The target was dynein light chain from Mesangiospermae.

Target sequence: MLEGKAVVGETDMLQTMQQDALHLAAKALDIFDVTESTDIARFIKKDFDRVHGPGWQCIVGMDFGSFVTHYHGCFIHFCIGNLAILLFKGLGREVVSSTGDC

Starting nanobody, numbered sequentially along the chain: ELQLVESGGGLVQAGGSLTVSCAASGFTFGDYVNGWSRQAPGKERELVAAIFTDGSPYYADTVKGRFTISRDNAKNTLYLQMNSLKPEDTAMYYCAARPLRYEGGRLVRRSYWGQGTQVTVSG

Modelled complex:
């Protein structure tokens, strides 16, 4: 399935939370085209807020850099094909993570 | 051959309710993610609601709380119950099945659309 095509980059999430993120991204791609990156981001962010508590941020695109501060255990960067997805919960704690091209 | 036929559209007063339905032949709804999209004159078609293969729904923010998607697998029929209708909901409503498949080593989306059913909300 599309989850099996994901390449996980940097993450500090527990394994089950990583699987949730990958599953949600695959579900989003069942209803949105890859060019609908804002809709994909909204879908993932809203479900993570519902399941894992508020404050999640999601960025979706083909080619972007990032540098974010996030809560411990609340960061993942992964790709499905050429689509890169960054998902994190960011408030106040200084934990620095970076992403690259997929 | 895949065929999707929508029905149930019409004219309704603002605040009213309407159910549109979509009958499928040539495939089983339960095997695909299926949905309703709408297109108003001069606007791009937008996804309104979808139902995943596991039965869970998706709703666009503009209709959440007012619309309910459901699927009857025995009748191979997709439904959209629309409540608290607003003039902004006026559009042609389309049923779709849009499977994403590997073909030739790449992902390809094949989209099958019905002819649409007109919903007009006055007032």
């Amino acid at each position: 399935m599309l989850e099996g095509k994901a390449v996980v980059g940097e993450t500090d999430m527990l394994q089950t939370m990583q699987q949730d993120a990958l599953h949600l991204a695959a579900k989003a791609l069942d209803i949105f085209d890859v060019t609908e990156s804002t809709d994909i981001a909204r879908f993932i962010k809203k479900d993570f807020d519902r399941v894992h508590g508020p404050g999640w941020q999601c960025i979706v695109g083909m080619d972007f850099g990032s540098f974010v501060t996030h809560y411990h255990g609340c960061f993942i960067h992964f790709c499905i094909g050429n689509l890169a997805i960054l998902l994190f919960k960011g408030l106040g704690r200084e934990v620095v993570s970076s992403t690259g091209d997929c | 051959e895949l065929q999707l036929v929508e029905s149930g559209g019409g004219l309704v007063q603002a605040g009213g309710s309407l159910t549109v339905s979509c009958a499928a032949s040539g495939f089983t709804f339960g095997d695909y993610v299926n949905g309703w999209s709408r297109q108003a004159p001069g606007k791009e078609r937008e996804l309104v609601a979808a139902i995943f293969t596991d039965g869970s729904p998706y709703y666009a923010d503009t209709v959440k709380g007012r619309f309910t998607i459901s699927r009857d697998n025995a009748k191979n029929t997709l439904y959209l119950q629309m409540n608290s209708l607003k003039p902004e909901d006026t559009a042609m409503y389309y049923c779709a099945a849009r499977p994403l498949r590997y073909e030739g080593g790449r992902l390809v989306r094949r989209s099958y659309w019905g002819q649409g059913t007109q919903v007009t909300v006055s007032g």

Every structure and binding effect described here was predicted by computation, not measured.

## Round 1: V33Y and Y102V

The binder edits V33Y in CDR1 and Y102V in CDR3 together came out behind the starting design in the prediction. Val33 had rested against target Asp30, whereas the larger Tyr33 only grazed Asp30 and Ile31. Val102 kept the tyrosine's contact with target Lys5 and added Gly81.

New hydrogen bonds formed elsewhere, but binder Leu47 lost target Ile31 and Phe32, and binder Phe52 lost target Phe43. Giving up that hydrophobic contact may have been the cost, though neither edit could be blamed alone.

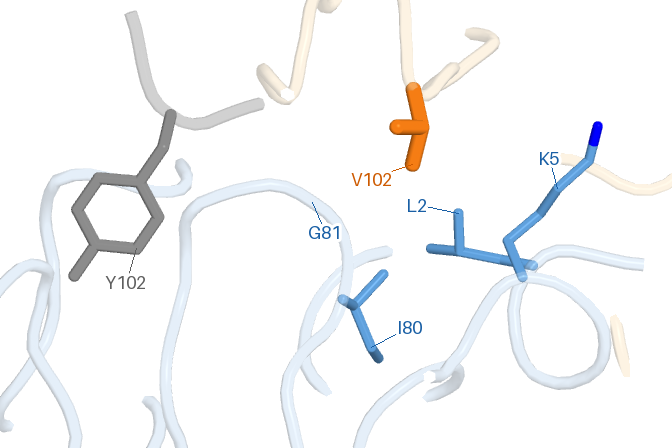
Y102V near target Leu2, Lys5, Ile80 and Gly81, with the old binder laid onto the new pose, the old side chain gray, the new one orange and target residues blue. Here and below, any dashes link polar atoms that lie close in one sampled model; a bond that most other predictions lack is treated as absent in the text.

## Round 2: F52W

F52W, in CDR2, came out ahead in the prediction and became the incumbent, the design to beat. Phe52 had lain against target Lys27, Ile31 and Phe43. Trp52 kept all three, added packing and a hydrogen bond with Asp30, and hydrogen-bonded to the Lys27 backbone.

Tryptophan offers a broader ring and an NH donor, which probably suited this mix of greasy and polar groups. The gain came even though binder Asp54 and Ser56 lost their polar links to target Lys27.

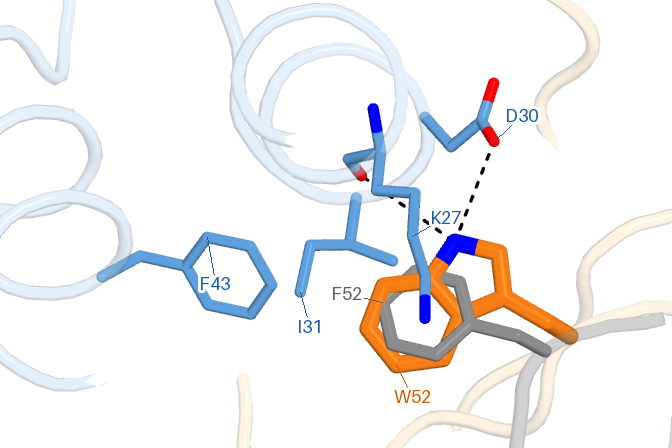
F52W beside target Lys27, Asp30, Ile31 and Phe43.

## Round 3: Y102L

With Y102L, the design came out about level with the incumbent in the prediction, and the edit was not kept. In the incumbent, Tyr102 touched target Lys5 and Gly81. Leu102 reached only Lys5, while the backbone of binder Leu107 gained a hydrogen bond to target Asn82. The aromatic ring seemed dispensable here.

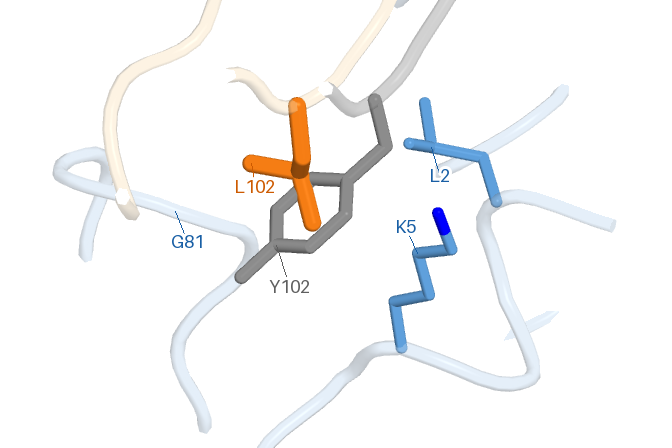
Y102L with target Leu2, Lys5 and Gly81.

## Round 4: W52L

The prediction put W52L far behind. Leu52 still touched target Lys27, Asp30 and Ile31, but lost Phe43 and both of the tryptophan's hydrogen bonds. Binder Leu47 and Tyr58 also came away from target Phe32, and binder Ala50 from target Ile31.

New bonds from binder Thr53 to target Asp30 did not compensate. The large ring apparently helped its neighbors sit on the hydrophobic patch too.

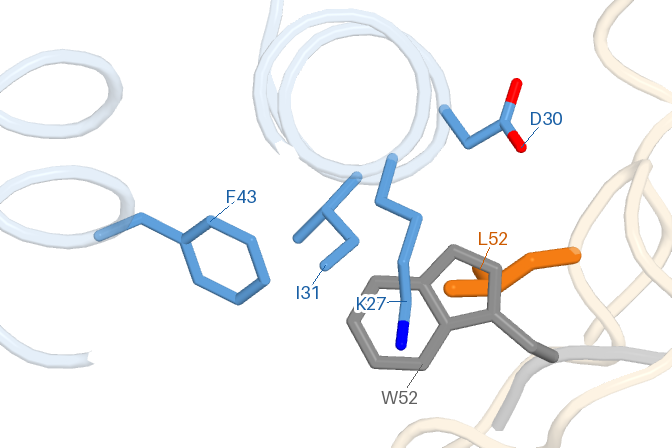
W52L beside target Lys27, Asp30, Ile31 and Phe43.

## Round 5: P99I and Y102I

Two CDR3 edits, P99I and Y102I, came out behind in the prediction. Position 99 had no lasting target contact as either residue. Ile102 added target Leu2 and Ile80 to the tyrosine's contacts, and hydrogen bonds appeared from binder Arg98 and Leu107.

These gains did not explain the result. Removing proline may have loosened the loop, but that edit was never tested alone.

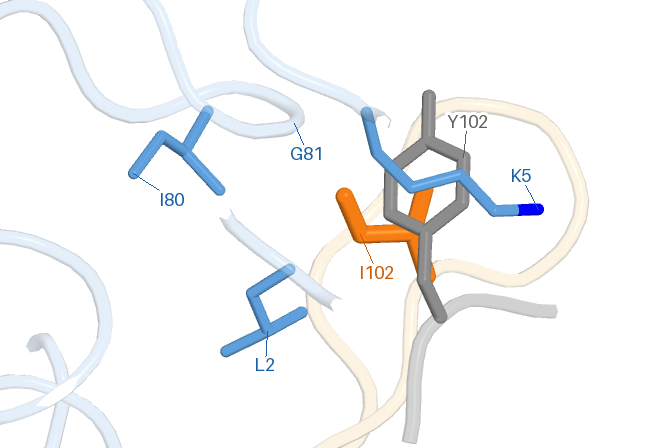
Y102I among target Leu2, Lys5, Ile80 and Gly81.

## Round 6: W52E

W52E landed far behind the incumbent in the prediction. No reliable bound arrangement emerged, so there were no new contacts to read. Glutamate would plausibly cover target Ile31 and Phe43 poorly while bringing a negative charge close to Asp30.

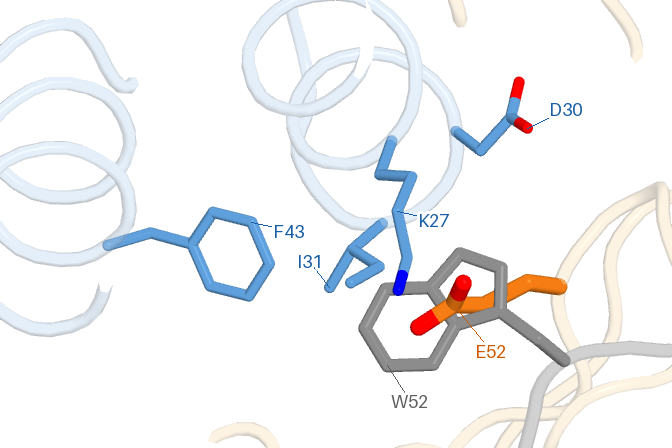
W52E with target Lys27, Asp30, Ile31 and Phe43.

## Round 7: R109H

The CDR3 edit R109H came out behind in the prediction. Arg109 had hydrogen-bonded to the backbone of target Leu29 and Phe32 and formed a salt bridge with Asp33. His109 preserved the backbone bonds but merely leaned on Asp33. Histidine is shorter and mostly neutral, so the missing charge pair was the likely cost.

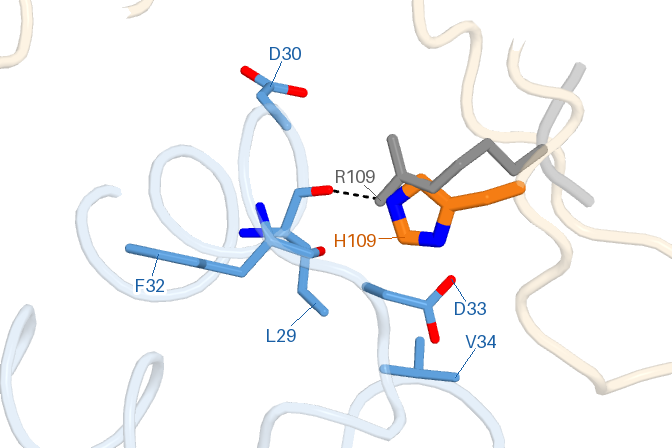
R109H near target Leu29, Asp30, Phe32, Asp33 and Val34.

## Round 8: L100T

L100T, also in CDR3, left the design behind in the prediction. Leu100 had nestled against target Leu2 and Leu29, and Thr100 exchanged that packing for a hydrogen bond to the Leu29 backbone. Binder Arg98 and Arg109 both lost their salt bridges to target Asp33. The new bond appeared to be poor payment for these hydrophobic and charged contacts.

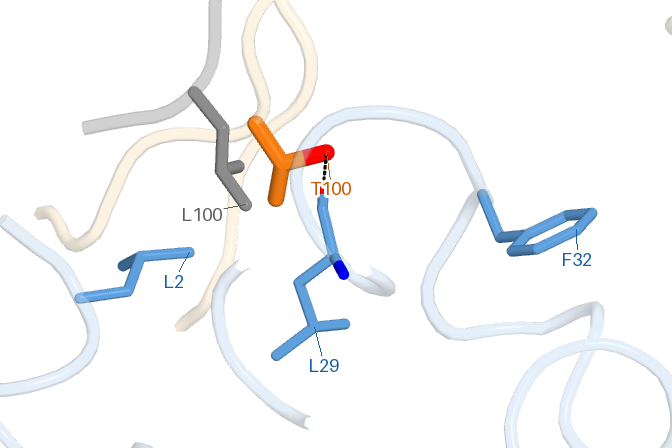
L100T with target Leu2, Leu29 and Phe32.

## Round 9: L100V

L100V came out ahead in the prediction and joined F52W in the incumbent. Val100 held on to target Leu2 but no longer reached Leu29, while binder Leu107 gained a contact with target Leu2.

Valine has nearly the shape of threonine, with a methyl in place of the hydroxyl. Their opposite outcomes suggested that this spot favored a side chain both compact and nonpolar.

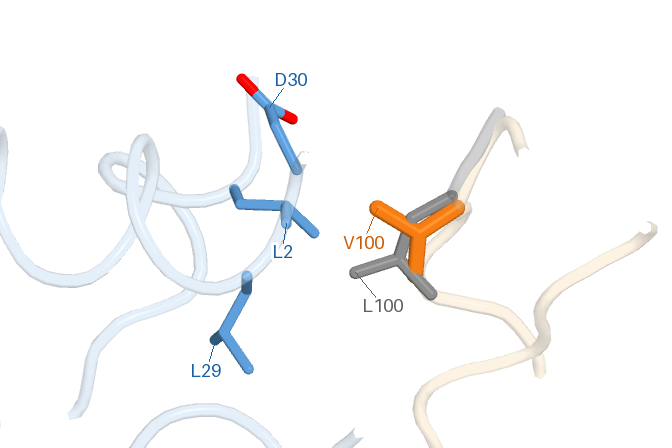
L100V with target Leu2, Leu29 and Asp30.

## Round 10: W52I and R109N

Combining W52I with R109N put the design far behind in the prediction, and it could not be placed on the target with confidence. The pair removed both the ring that covered target Ile31 and Phe43 and a charge that met Asp33. Earlier rounds made each loss suspect, but their shares could not be separated.

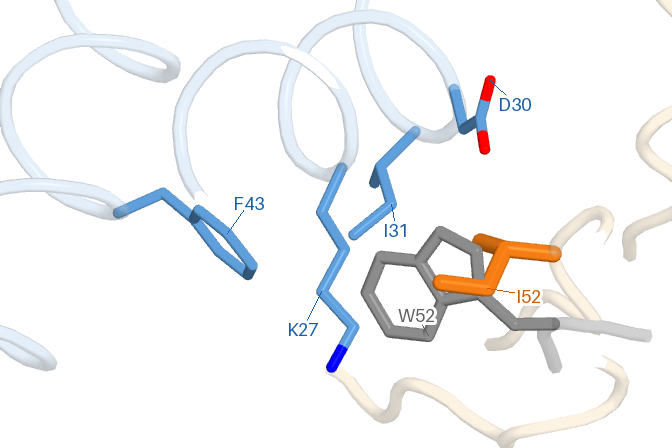
W52I beside target Lys27, Asp30, Ile31 and Phe43.

## Round 11: F29L and Y102I

F29L in CDR1 and Y102I together came out ahead in the prediction, and both were carried forward. Binder position 29 made no persistent target contact before or after. Ile102 kept target Lys5 and Gly81 and added Leu2 and Ile80, natural partners for a branched hydrocarbon. The backbones of binder Gly105 and Leu107 gained hydrogen bonds to target Asn82, although Trp52 lost its bond to the target Lys27 backbone.

Ile102 had made the same contacts in round 5, where the design fell behind. The credit therefore belonged to the pair, with F29L possibly acting through loop shape.

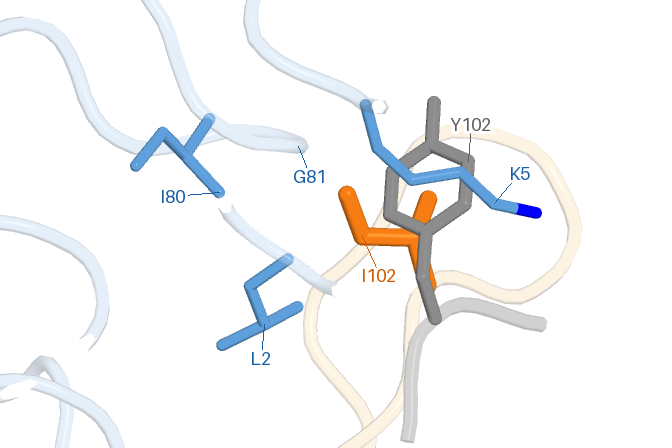
Y102I near target Leu2, Lys5, Ile80 and Gly81.

## Round 12: L107V

The CDR3 edit L107V finished roughly even with the new incumbent in the prediction and was not adopted. Leu107 had touched target Leu2, Leu29, Val34 and Ile80. Val107 retained only Val34, along with the backbone hydrogen bond to target Asn82. That bond, which needs no particular side chain, may have mattered more than the extra reach.

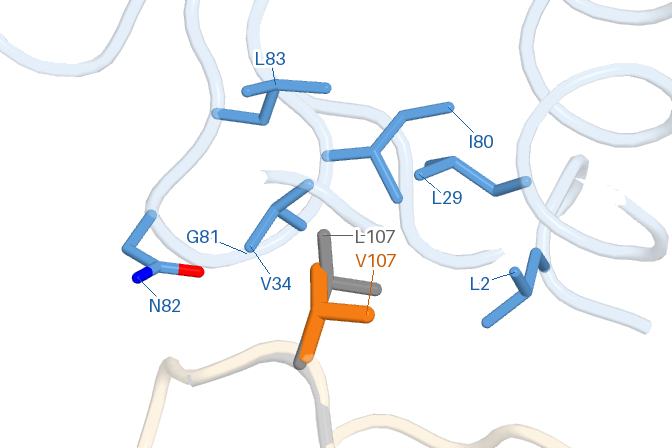
L107V among target Leu2, Leu29, Val34, Ile80 and Asn82.

## Round 13: W52Q

With W52Q, the design came out far behind in the prediction. Where Trp52 had spanned target Lys27, Asp30, Ile31 and Phe43, Gln52 touched just Lys27, and the hydrogen bond to Asp30 was gone. Binder Leu47 also lost target Ile31. Glutamine can donate hydrogen bonds, but that ability seemed no substitute for a broad aromatic face.

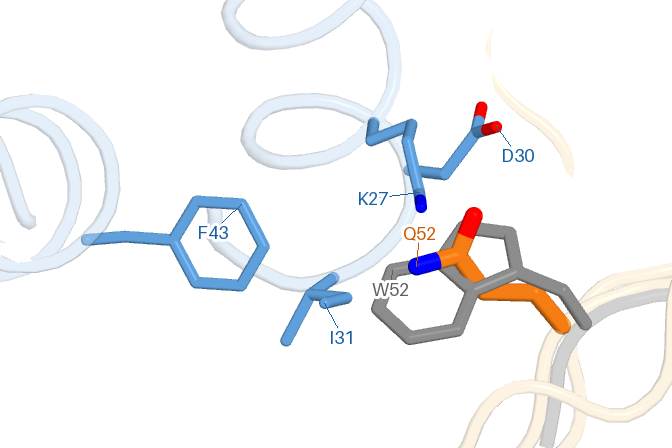
W52Q beside target Lys27, Asp30, Ile31 and Phe43.

## Round 14: L107I

L107I came out about level in the prediction, so leucine stayed. Ile107 lost target Leu2 but maintained Leu29, Val34, Ile80 and the backbone bond to Asn82. Together with the valine result, this pointed to a position tolerant of different aliphatic shapes.

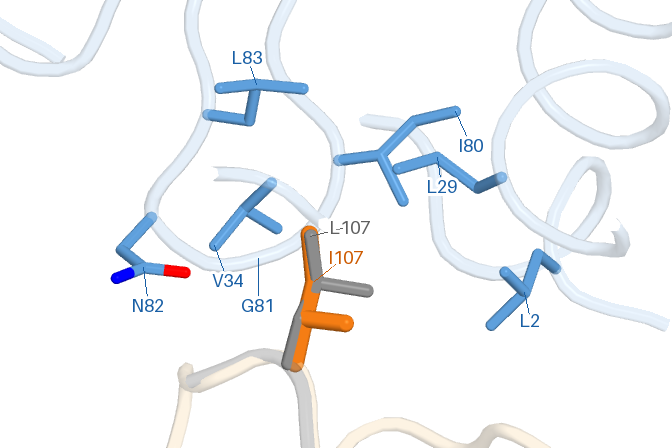
L107I among target Leu2, Leu29, Val34, Ile80 and Asn82.

## Round 15: W52D

In the prediction, W52D fell far behind, with no dependable model of the complex. Aspartate is much too small to replace the tryptophan's packing and, like glutamate, may have been repelled by target Asp30.

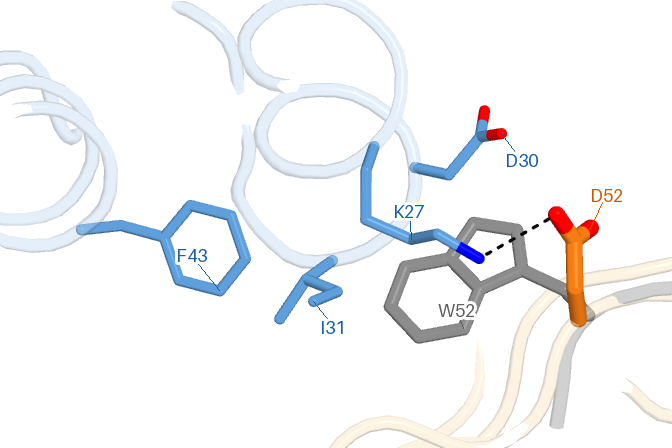
W52D with target Lys27, Asp30, Ile31 and Phe43.

## Round 16: I102V

I102V roughly tied with the incumbent in the prediction and was set aside. The shorter Val102 kept target Lys5 and Gly81 but let go of Leu2 and Ile80. Those contacts apparently added little, another reason not to attribute round 11 to the isoleucine's packing alone.

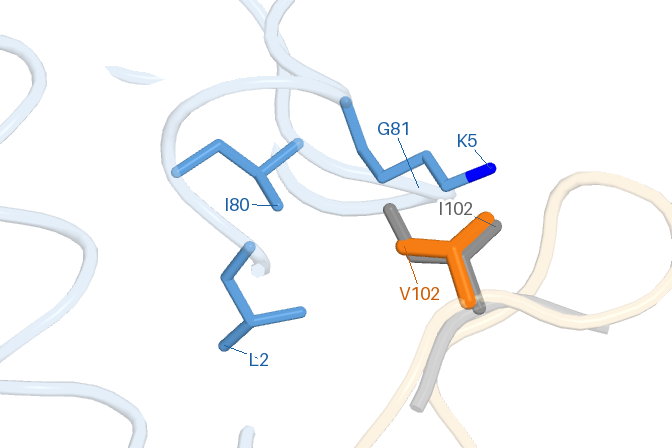
I102V near target Leu2, Lys5, Ile80 and Gly81.

## Round 17: W52Q and V100F

Paired, W52Q and V100F came out far behind in the prediction and gave no trustworthy pose. W52Q had already caused a large setback alone. Phe100 might have crowded the spot where valine met target Leu2, but this round could not show that.

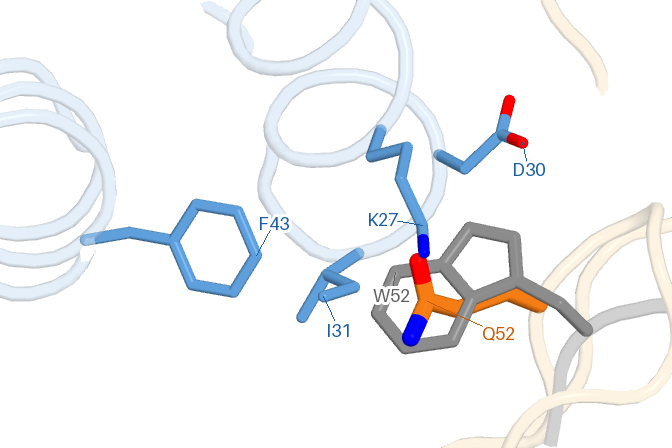
W52Q with target Lys27, Asp30, Ile31 and Phe43.

## Round 18: R98N

R98N, in CDR3, came out far behind the incumbent in the prediction. Arg98 had formed a salt bridge with target Asp33, whereas the short, neutral Asn98 only brushed Asp30. Binder Leu107 picked up target Leu83, but the lost charge pair probably counted for much more.

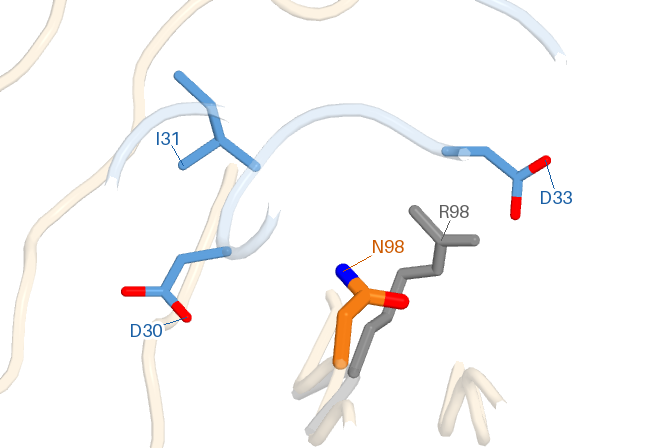
R98N near target Asp30, Ile31 and Asp33.

## What the target favored

The best design was the incumbent from round 11, carrying F29L, F52W, L100V and Y102I. It came out far ahead of the start in the prediction, with a confidently modelled interface.

Final sequence: ELQLVESGGGLVQAGGSLTVSCAASGFTLGDYVNGWSRQAPGKERELVAAIWTDGSPYYADTVKGRFTISRDNAKNTLYLQMNSLKPEDTAMYYCAARPVRIEGGRLVRRSYWGQGTQVTVSG

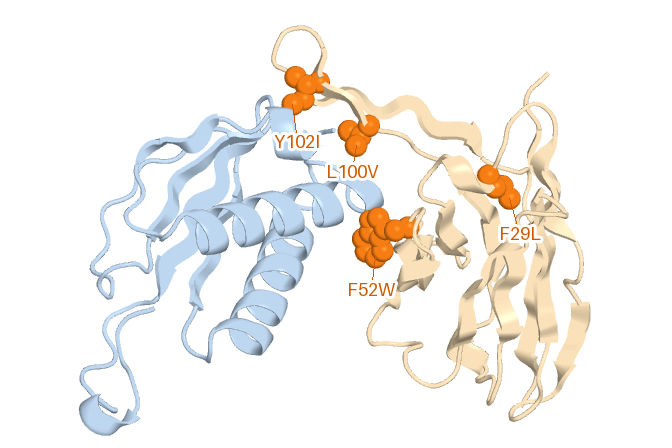
The whole final complex, with the target pale blue, the binder pale orange and side chains that differ from the start as orange spheres.

The predictions favored a large aromatic at binder position 52, ideally tryptophan, covering target Lys27, Ile31 and Phe43 and hydrogen-bonding to Asp30. Binder Leu47, Ala50 and Tyr58 completed the cover over target Ile31, Phe32 and Phe43, while binder Val33 met target Asp30 and binder Asp61 paired with target Lys46. Arginines were preferred at binder positions 98 and 109, both reaching target Asp33.

Elsewhere in CDR3, the predictions favored compact, nonpolar valine at 100, against target Leu2. Positions 102 and 107 accepted several hydrophobic side chains, with the nearby backbone bonding to target Asn82. The choices to avoid were a nonaromatic residue at 52, a shorter, neutral replacement for either arginine, and polar threonine at 100.